# Shaping a minibinder against Endonuclease III

Endonuclease III is a DNA repair enzyme that removes damaged bases. The target here came from an Acidobacteriota bacterium, and its sequence may represent a single domain.

Target sequence: MTNQAGDHAGEAFRRIVDAYPEARVELTFRNPLELLVATILSAQCTDKRVNQITKTLFLNYPNVAAYATANLEELEEAVRPSGFFRQKAKNIKACCVDIVKCHNGVVPSGMEELTSLAGVGRKTASVLLAIAFDTPAIAVDTHCRRVSQRLGLTTENNPEKVEHDLQELYAKELWADITRLFIWHGRYTCKSRNPRCQECVLPDMCPWYLDMIA

The binder was a helical minibinder of 94 residues.

Starting sequence: SMSLYERLKEILGRLSPPFRMWVEEQLDDLEEFIEQSDNEEEMVAEFFEGLMLMPEEITIEDLEEMRDVIRESGDEELIEIFEPVFEEYIERNA

The predicted pose of the binder on its target:
């Protein structure tokens, strides 16, 4: 990476790494199944609320088989505070039925296998690969996309195209770190509304900010 | 003819830029759930309910703007889905 775009991407990442030694996955989980379920619940729901739900949920549903054989209405009630609760419950049960049926009750660790599960899309699969399976992956959620767009690392809006652009800019070894740190930066500093640009470590190189103040 | 989701997306595109940008990020989750569901109307209702579960992200003035653009659209189906959710929220929080 010796071109001007690579120099920009590298510097932005270095500053973000230095700024957030505390950055961490905020969903509570002990294994890949728990992360899968928590990630499904996190759609349009805060991590704090998901963690409140899963405190009891994970005790009542300790394994894949428990979800696969769950009474759907009981599962719906258990996840109700997360919103979209009927579809989330359906997705959790259906993906666990698929795991029992196709993967011997073990959450698979490959992108193709994960995205073939009912209710599991590419973003959820990328989260599992990066976080639970220590496999190089970039999960592009709304925070990652917004940060990448504002920093001029992509002109794309489609999450898969954003992922591709980031993969071209960063070495594979950094992909899990990109996921964690860009989400953290977007959540707490580079917010959708009222971004905290005065606290940002990138104002002198951020195209979005420089254009806004011009 | 446009689907309920497509009409909602177009109508919410009329929101003021700061709020519109945030709402457009939330619509990605809705689109995914609609693709997985037999009941698009229910998913849209749950979308509105879900916004009202995020008081740290959304103000009553934001919801009033959303109500206004939905009413101004004349889309009776969206109005019938949104209005009860908004009215319940107002009673609980105003």
């Amino acid at each position: 990476m010796t071109n001007q775009a690579g120099d920009h991407a590298g510097e932005a990442f270095r500053r973000i790494v230095d700024a957030y030694p505390e950055a961490r996955v905020e969903l509570t989980f002990r294994n890949p199944l728990e992360l899968l379920v928590a990630t499904i619940l996190s759609a349009q729901c805060t991590d704090k609320r998901v963690n409140q739900i899963t405190k009891t949920l994970f005790l009542n549903y300790p394994n894949v088989a428990a979800y696969a054989t769950a009474n759907l209405e009981e599962l719906e009630e258990a996840v109700r505070p997360s919103g979209f609760f009927r579809q989330k419950a359906k997705n959790i049960k259906a993906c666990c039925v698929d795991i029992v049926k196709c993967h011997n009750g073990v959450v698979p660790s490959g992108m193709e296998e994960l995205t073939s599960l009912a209710g599991v899309g590419r973003k959820t699969a990328s989260v599992l690969l990066a976080i639970a399976f220590d496999t190089p992956a970039i999960a592009v959620d709304t925070h990652c996309r917004r940060v990448s767009q504002r920093l001029g690392l992509t002109t794309e809006n489609n999450p898969e195209k954003v992922e591709h652009d980031l993969q071209e800019l960063y070495a594979k070894e950094l992909w899990a770190d990109i996921t964690r740190l860009f989400i953290w930066h977007g959540r707490y500093t580079c917010k959708s509304r009222n971004p905290r640009c005065q606290e940002c470590v990138l104002p002198d190189m951020c195209p979005w900010y420089l254009d806004m103040i011009a | 003819s446009m689907s309920l989701y497509e009409r909602l997306k177009e109508i919410l595109g009329r929101l003021s830029p700061p709020f519109r940008m945030w709402v457009e990020e939330q619509l990605d989750d809705l689109e995914e759930f609609i693709e997985q569901s037999d009941n698009e109307e229910e998913m849209v209702a749950e979308f509105f309910e879900g916004l009202m579960l995020m008081p740290e992200e959304i103000t009553i003035e934001d919801l009033e703007e959303m109500r206004d653009v939905i009413r101004e659209s004349g889309d009776e189906e969206l109005i019938e889905i949104f209005e009860p959710v908004f009215e319940e929220y107002i009673e609980r929080n105003a």

The site on the target included loop residues A43, Q44 and F84, the neighboring helical stretch F85 to K88, and a basic region around R145, R146, S192 and R193. All structures and binding effects described here were predicted by computation, and none was measured.

## Binder helices 2 and 3 and the target's F84 region

The first step, M21→K/E46→R/F47→H, was predicted to bind far more weakly than the starting design. Binder E46 had hydrogen-bonded to the backbone of target F84 and F85, whereas R46 only leaned on F84. Binder H47 lost a backbone hydrogen bond to target Q44, K21 made no lasting contact, and the binder docked differently. Adding positive charge opposite an arginine-rich surface was a plausible cause.

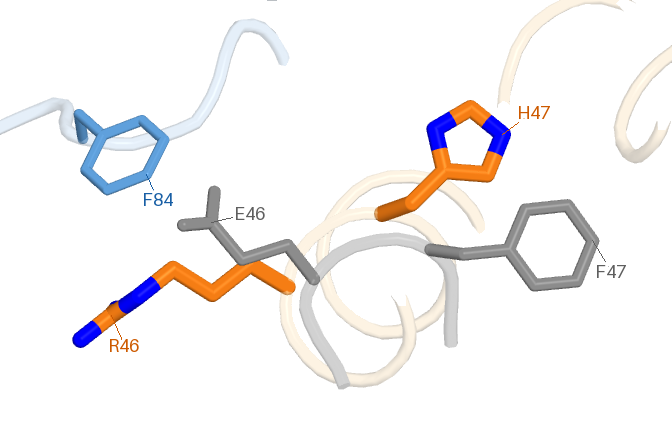
E46→R and F47→H near target F84, with the old binder laid onto the new pose (old side chains gray, new ones orange, target residues blue). These views use one predicted model apiece and draw its polar contacts as dashes; the text counts only contacts that most of the models share.

M21→Q/F33→L/E42→Q came out about level in the prediction. Binder F33 had rested against target A43, F84, Q87 and K88, but the smaller leucine reached only F84. Binder Q42 gave up a salt bridge to target R86, and Q21 stayed peripheral. New contacts, including a salt bridge from binder D29 to target K123, may have compensated. The starting design remained the current lead.

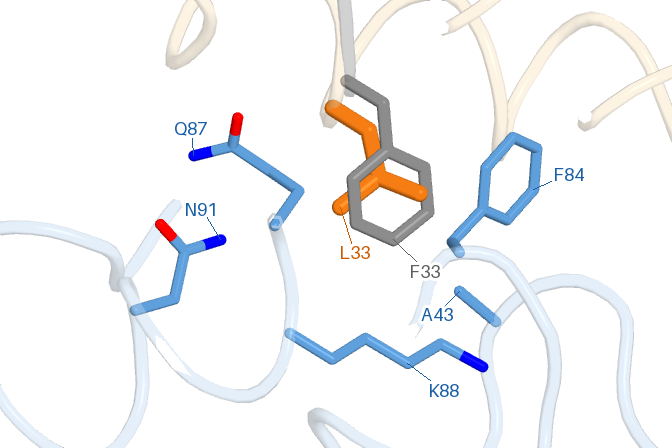
F33→L beside target A43, F84, Q87 and K88.

With D29→H/E46→D, the binder was predicted to bind more tightly. Binder H29 lay against target A43 and Q44. The shorter D46 traded its hydrogen bonds to the target backbone for a salt bridge with R86, so binder E42 and D46 now both paired with that arginine. Binder F47 also settled against target F84. Neither substitution was tested alone, and both were carried into the new current lead.

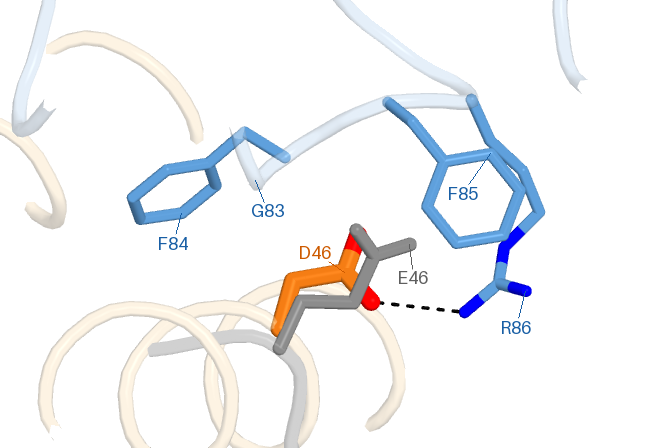
E46→D beside target G83, F84, F85 and R86.

## The target's arginines

E25→I/E42→K/D46→A fell far behind the current lead in the prediction. Binder E25 had formed a salt bridge with target R146 and a hydrogen bond with S192, and isoleucine kept only a contact with T142. Neither binder K42 nor A46 could pair with target R86. Stripping acids from opposite these arginines probably explained the decline.

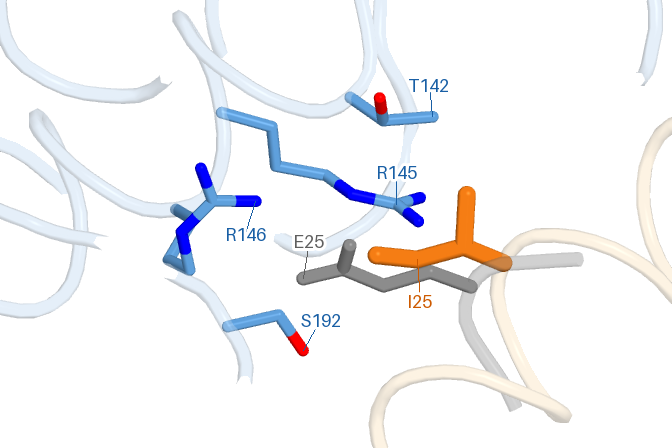
E25→I among target T142, R145, R146 and S192.

The next step, F19→L/W22→F/D28→V, was predicted to be helpful. Binder F22 still rested on target R193, but L19 only grazed it, and V28 lost the aspartate's salt bridge to target R145. Elsewhere, binder Q26 met target Q44 and binder M43 regained contact with target F84. The local losses did not explain the gain, though smaller side chains may have let the helices seat better. All three substitutions joined the current lead.

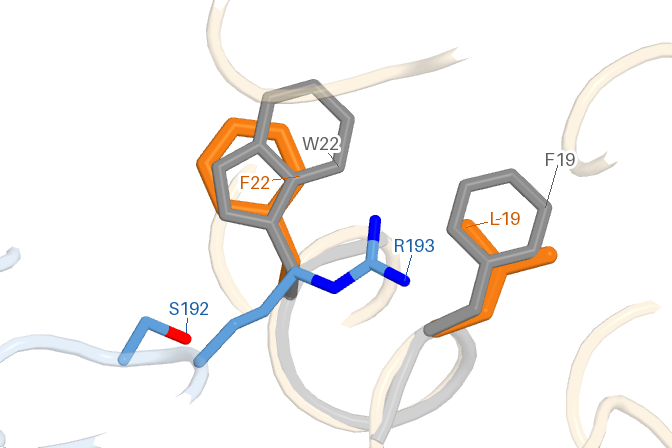
W22→F and F19→L near target S192 and R193.

## Binder position 25 and the surface around target Q44 and F84

E25→D/F47→H/L51→Q was predicted to be very harmful. No reliable binding arrangement emerged, so the new contacts were unknown. Aspartate kept the charge of binder E25 but may have been too short to reach target R146 and S192. Binder F47, which had covered target Q44 and F84, and the more peripheral L51 both became polar as well.

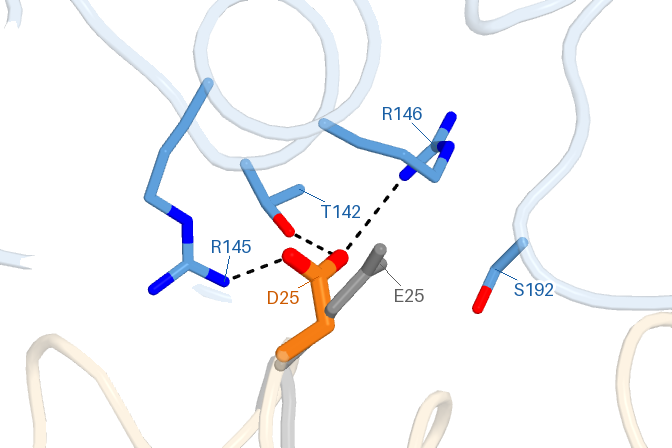
E25→D with target T142, R145, R146 and S192.

For F33→L/D46→F, the prediction was much weaker binding. Binder L33 kept target F84 and Q87 but let go of A43 and K88. Binder F46 touched target F84 and F85 at the cost of the R86 salt bridge. Since L33 had been tolerated earlier, the lost acid was the likelier cause, although the surrounding sequence had changed.

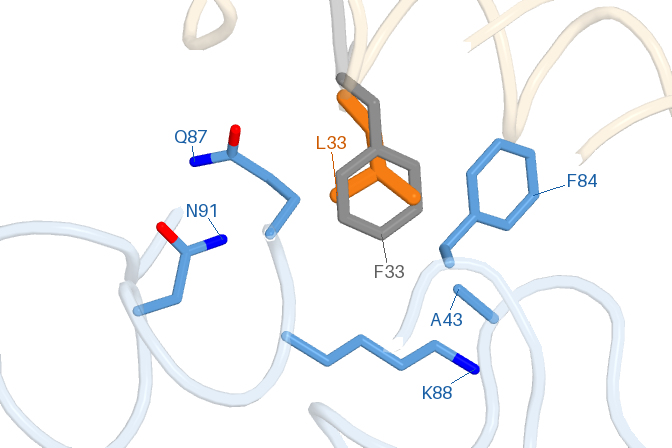
F33→L with target A43, F84, Q87 and K88.

E25→Y/Q26→K/L51→K came out far behind in the prediction, and the model could not place the binder with confidence. Tyrosine removed the charge that had paired with target R146. The lysines replaced binder residues that had touched target Q44, and their positive charge probably suited this basic site poorly.

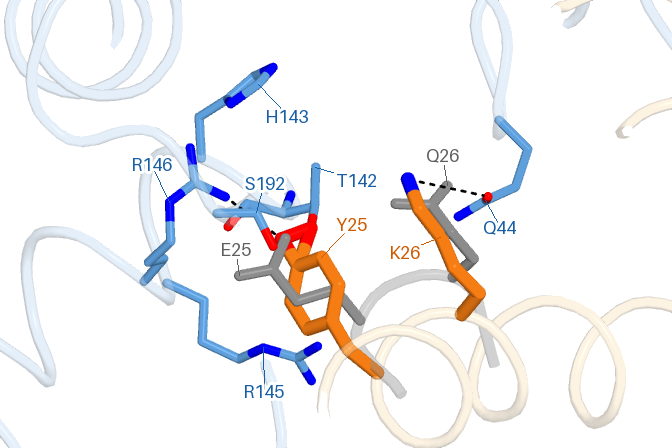
E25→Y and Q26→K near target Q44, R145, R146 and S192.

Q36→T/G50→S was predicted to bind more weakly, though by less than the preceding step. Binder Q36 had lain along target Q87 and hydrogen-bonded to N91. The shorter threonine lost that bond and only brushed Q87. Binder S50 made new contact with target Q44 and F84, but binder M43 slipped off F84, so filling the space beside the glycine may have crowded a neighbor.

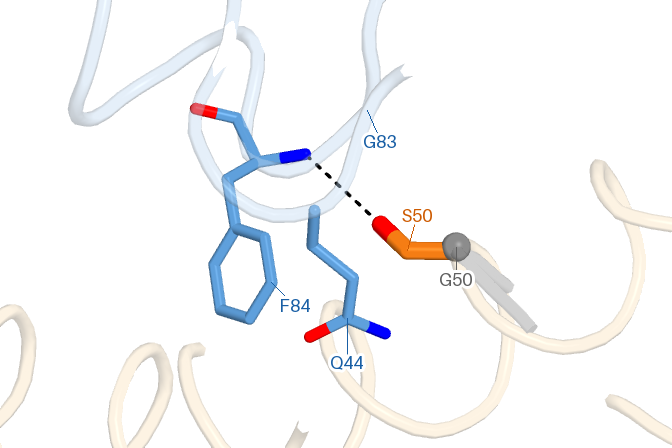
G50→S beside target Q44, G83 and F84.

The prediction put P18→L/L30→D/F33→Y far behind, with no dependable docked structure. Binder L30 and F33 had both pressed against target F84, while P18 had only skimmed target R193. Burying a carboxylate beside an aromatic ring is generally costly, which made D30 a suspect, but the other substitutions could also have contributed.

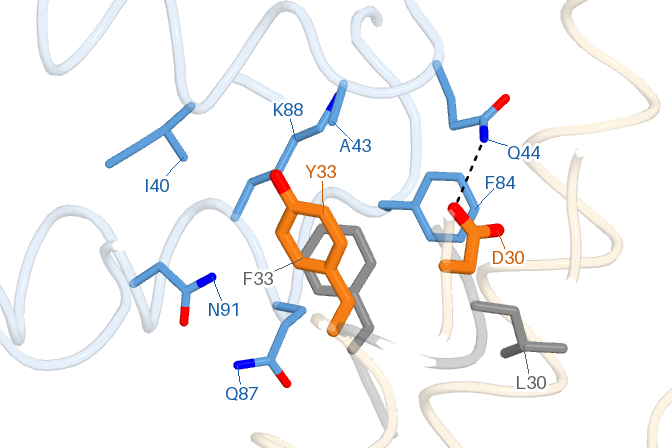
F33→Y and L30→D near target A43, Q44, F84 and Q87.

E25→A/D46→E/F47→V was also predicted to be very harmful, and the binder's position was again uncertain. Alanine could not supply binder E25's bonds to target R146 and S192, and valine offered less surface to target Q44 and F84. Glutamate had occupied binder position 46 in the starting design, so it seemed unlikely to be the whole explanation.

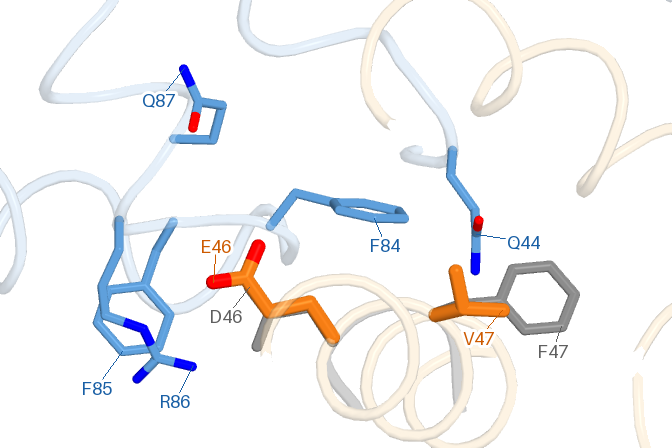
D46→E and F47→V near target Q44, F84 and R86, with the variant laid onto the earlier design's pose.

Much weaker binding was predicted for E42→K/F47→V. Reversing the charge at binder position 42 removed its hold on target R86. Binder V47 still touched target F84 but lost Q44, including the backbone hydrogen bond. Binder H29 also left target A43 and met D141 and T142, suggesting that the disturbance spread to helix 2.

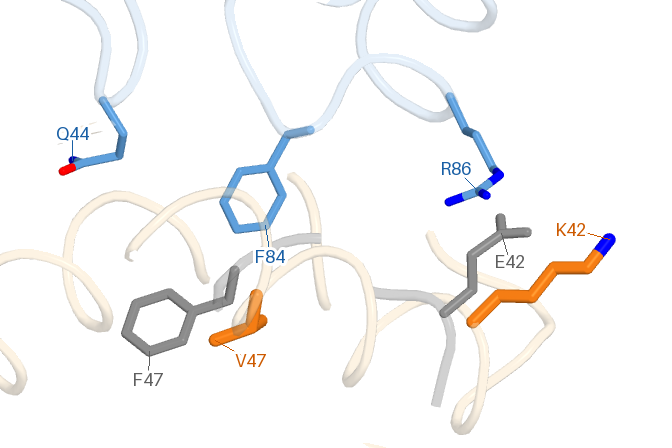
F47→V and E42→K with target Q44, F84 and R86.

F22→W/E25→Y finished far behind the current lead in the prediction. Binder W22 lost contact with target R193, and Y25 lay against target R145 without bonding to R146 or S192. Tryptophan had served at position 22 in earlier leads, so the missing glutamate was the more probable cause.

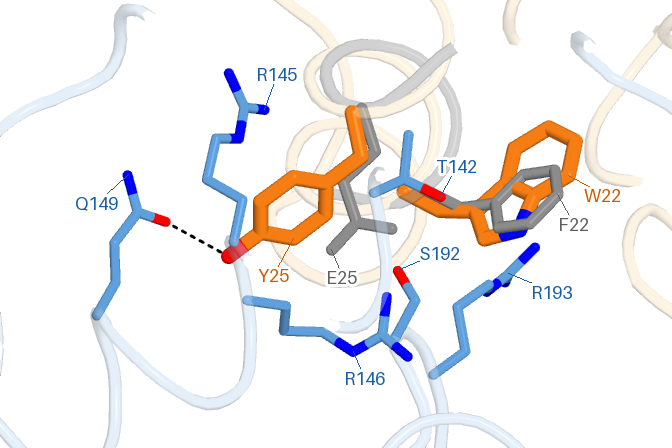
E25→Y and F22→W near target R145, R146, S192 and R193.

The variant E25→Q/H29→L was predicted to bind far more weakly. Glutamine has glutamate's length without its charge, and binder Q25 lost target R146 and only brushed R145 and S192. Binder L29 stayed against target Q44 but lacked the hydrogen bond to its backbone that H29 made in the current lead. Together with the aspartate variant, this hinted that position 25 needed both reach and charge, although it was never changed alone.

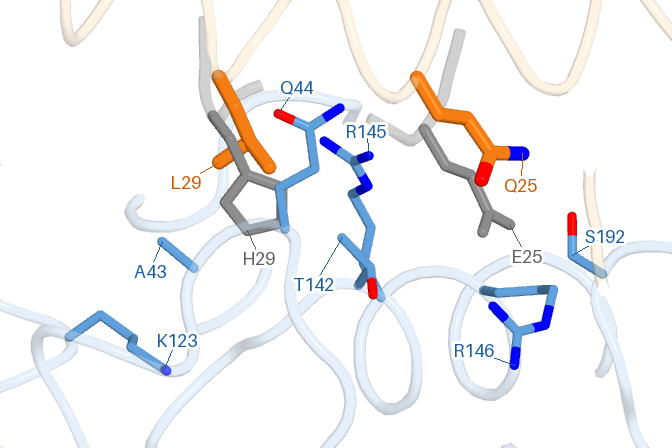
E25→Q and H29→L with target A43, Q44, R145, R146 and S192.

F33→L/D46→M was predicted to do substantial harm. Binder L33 again reached only target F84 and Q87. Binder M46 touched target F84, F85 and R86 but could not form a salt bridge. As with phenylalanine, broader nonpolar contact at position 46 apparently did not make up for the acid.

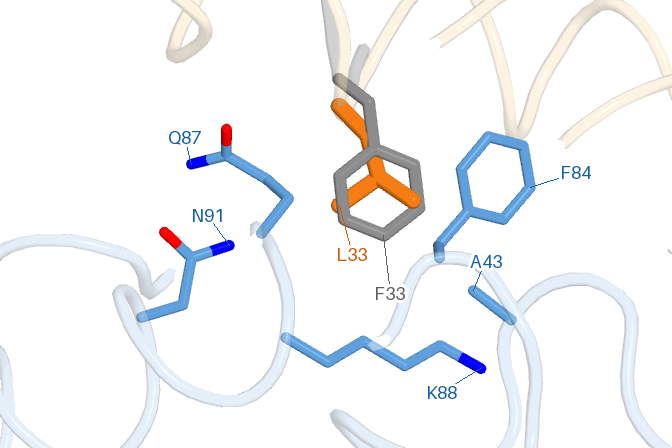
F33→L facing target A43, F84, Q87 and K88.

## The middle of binder helix 2 and its neighbors

L30→A/E49→L/L51→V came out well behind in the prediction, a large drop. Binder A30 still touched target F84, position 49 stayed clear of the target, and V51 remained marginal, while binder F47 lost its packing against target Q44. These modest changes did not readily explain the result. Smaller side chains may have loosened the binder's own helical packing.

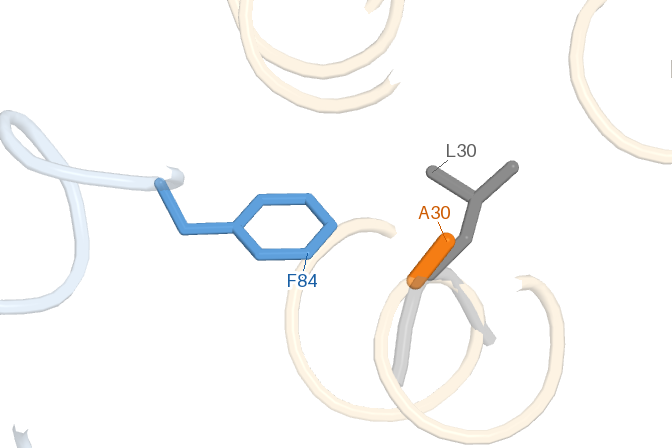
L30→A beside target F84.

V28→Y/H29→Y/L30→I was predicted to bind much more weakly. Binder Y28 made only glancing contact, and I30 stayed on target F84. Binder Y29 spread across target A43, Q44, F84 and T142 but lost the hydrogen bond to the Q44 backbone, and binder F47 lost Q44 altogether. The bulkier ring may have displaced better-fitting contacts.

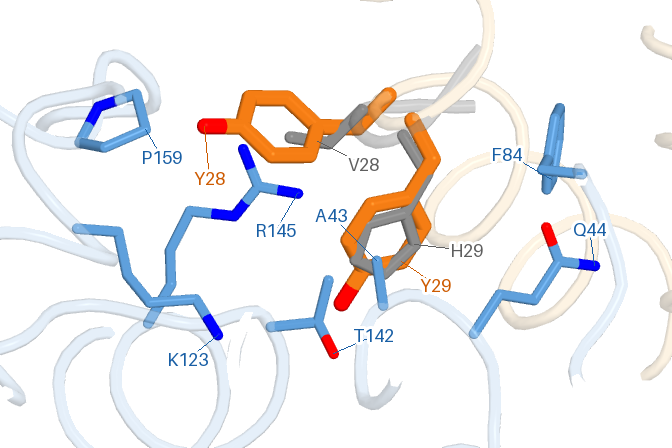
H29→Y and V28→Y near target A43, Q44, F84, T142 and R145.

## What the target wants from a binder

The best design was the current lead from the fifth step, carrying F19→L/W22→F/D28→V/D29→H/E46→D. It came out far ahead of the starting design in the prediction, with a confidently modelled interface.

Final sequence: SMSLYERLKEILGRLSPPLRMFVEEQLVHLEEFIEQSDNEEEMVADFFEGLMLMPEEITIEDLEEMRDVIRESGDEELIEIFEPVFEEYIERNA

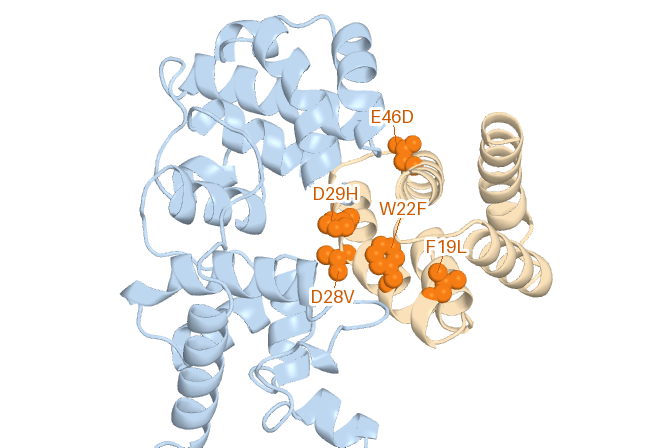
The final complex, with the target pale blue, the binder pale orange and side chains that differ from the start as orange spheres.

The predictions favored acids at specific arginines: binder E25 at target R146, and binder D46 and E42 at target R86. Binder D62 also paired with target R193, alongside the ring of binder F22, but position 62 was never varied. Not every salt bridge was needed, since the one to target R145 was given up in a step predicted to help.

Around target F84, the predictions favored nonpolar binder residues L30, F33, M43 and F47, with leucine tolerated at position 33 in one setting. Polar contacts bordered this patch, from binder H29 to the backbone of target Q44 and from binder Q36 to target N91.

They disfavored variants that added lysine or arginine, replaced E25, removed the acid at position 46, altered F47 or L30, or put leucine or tyrosine at position 29. Every step changed several residues, so these preferences remained inferences, strongest where the same pattern recurred.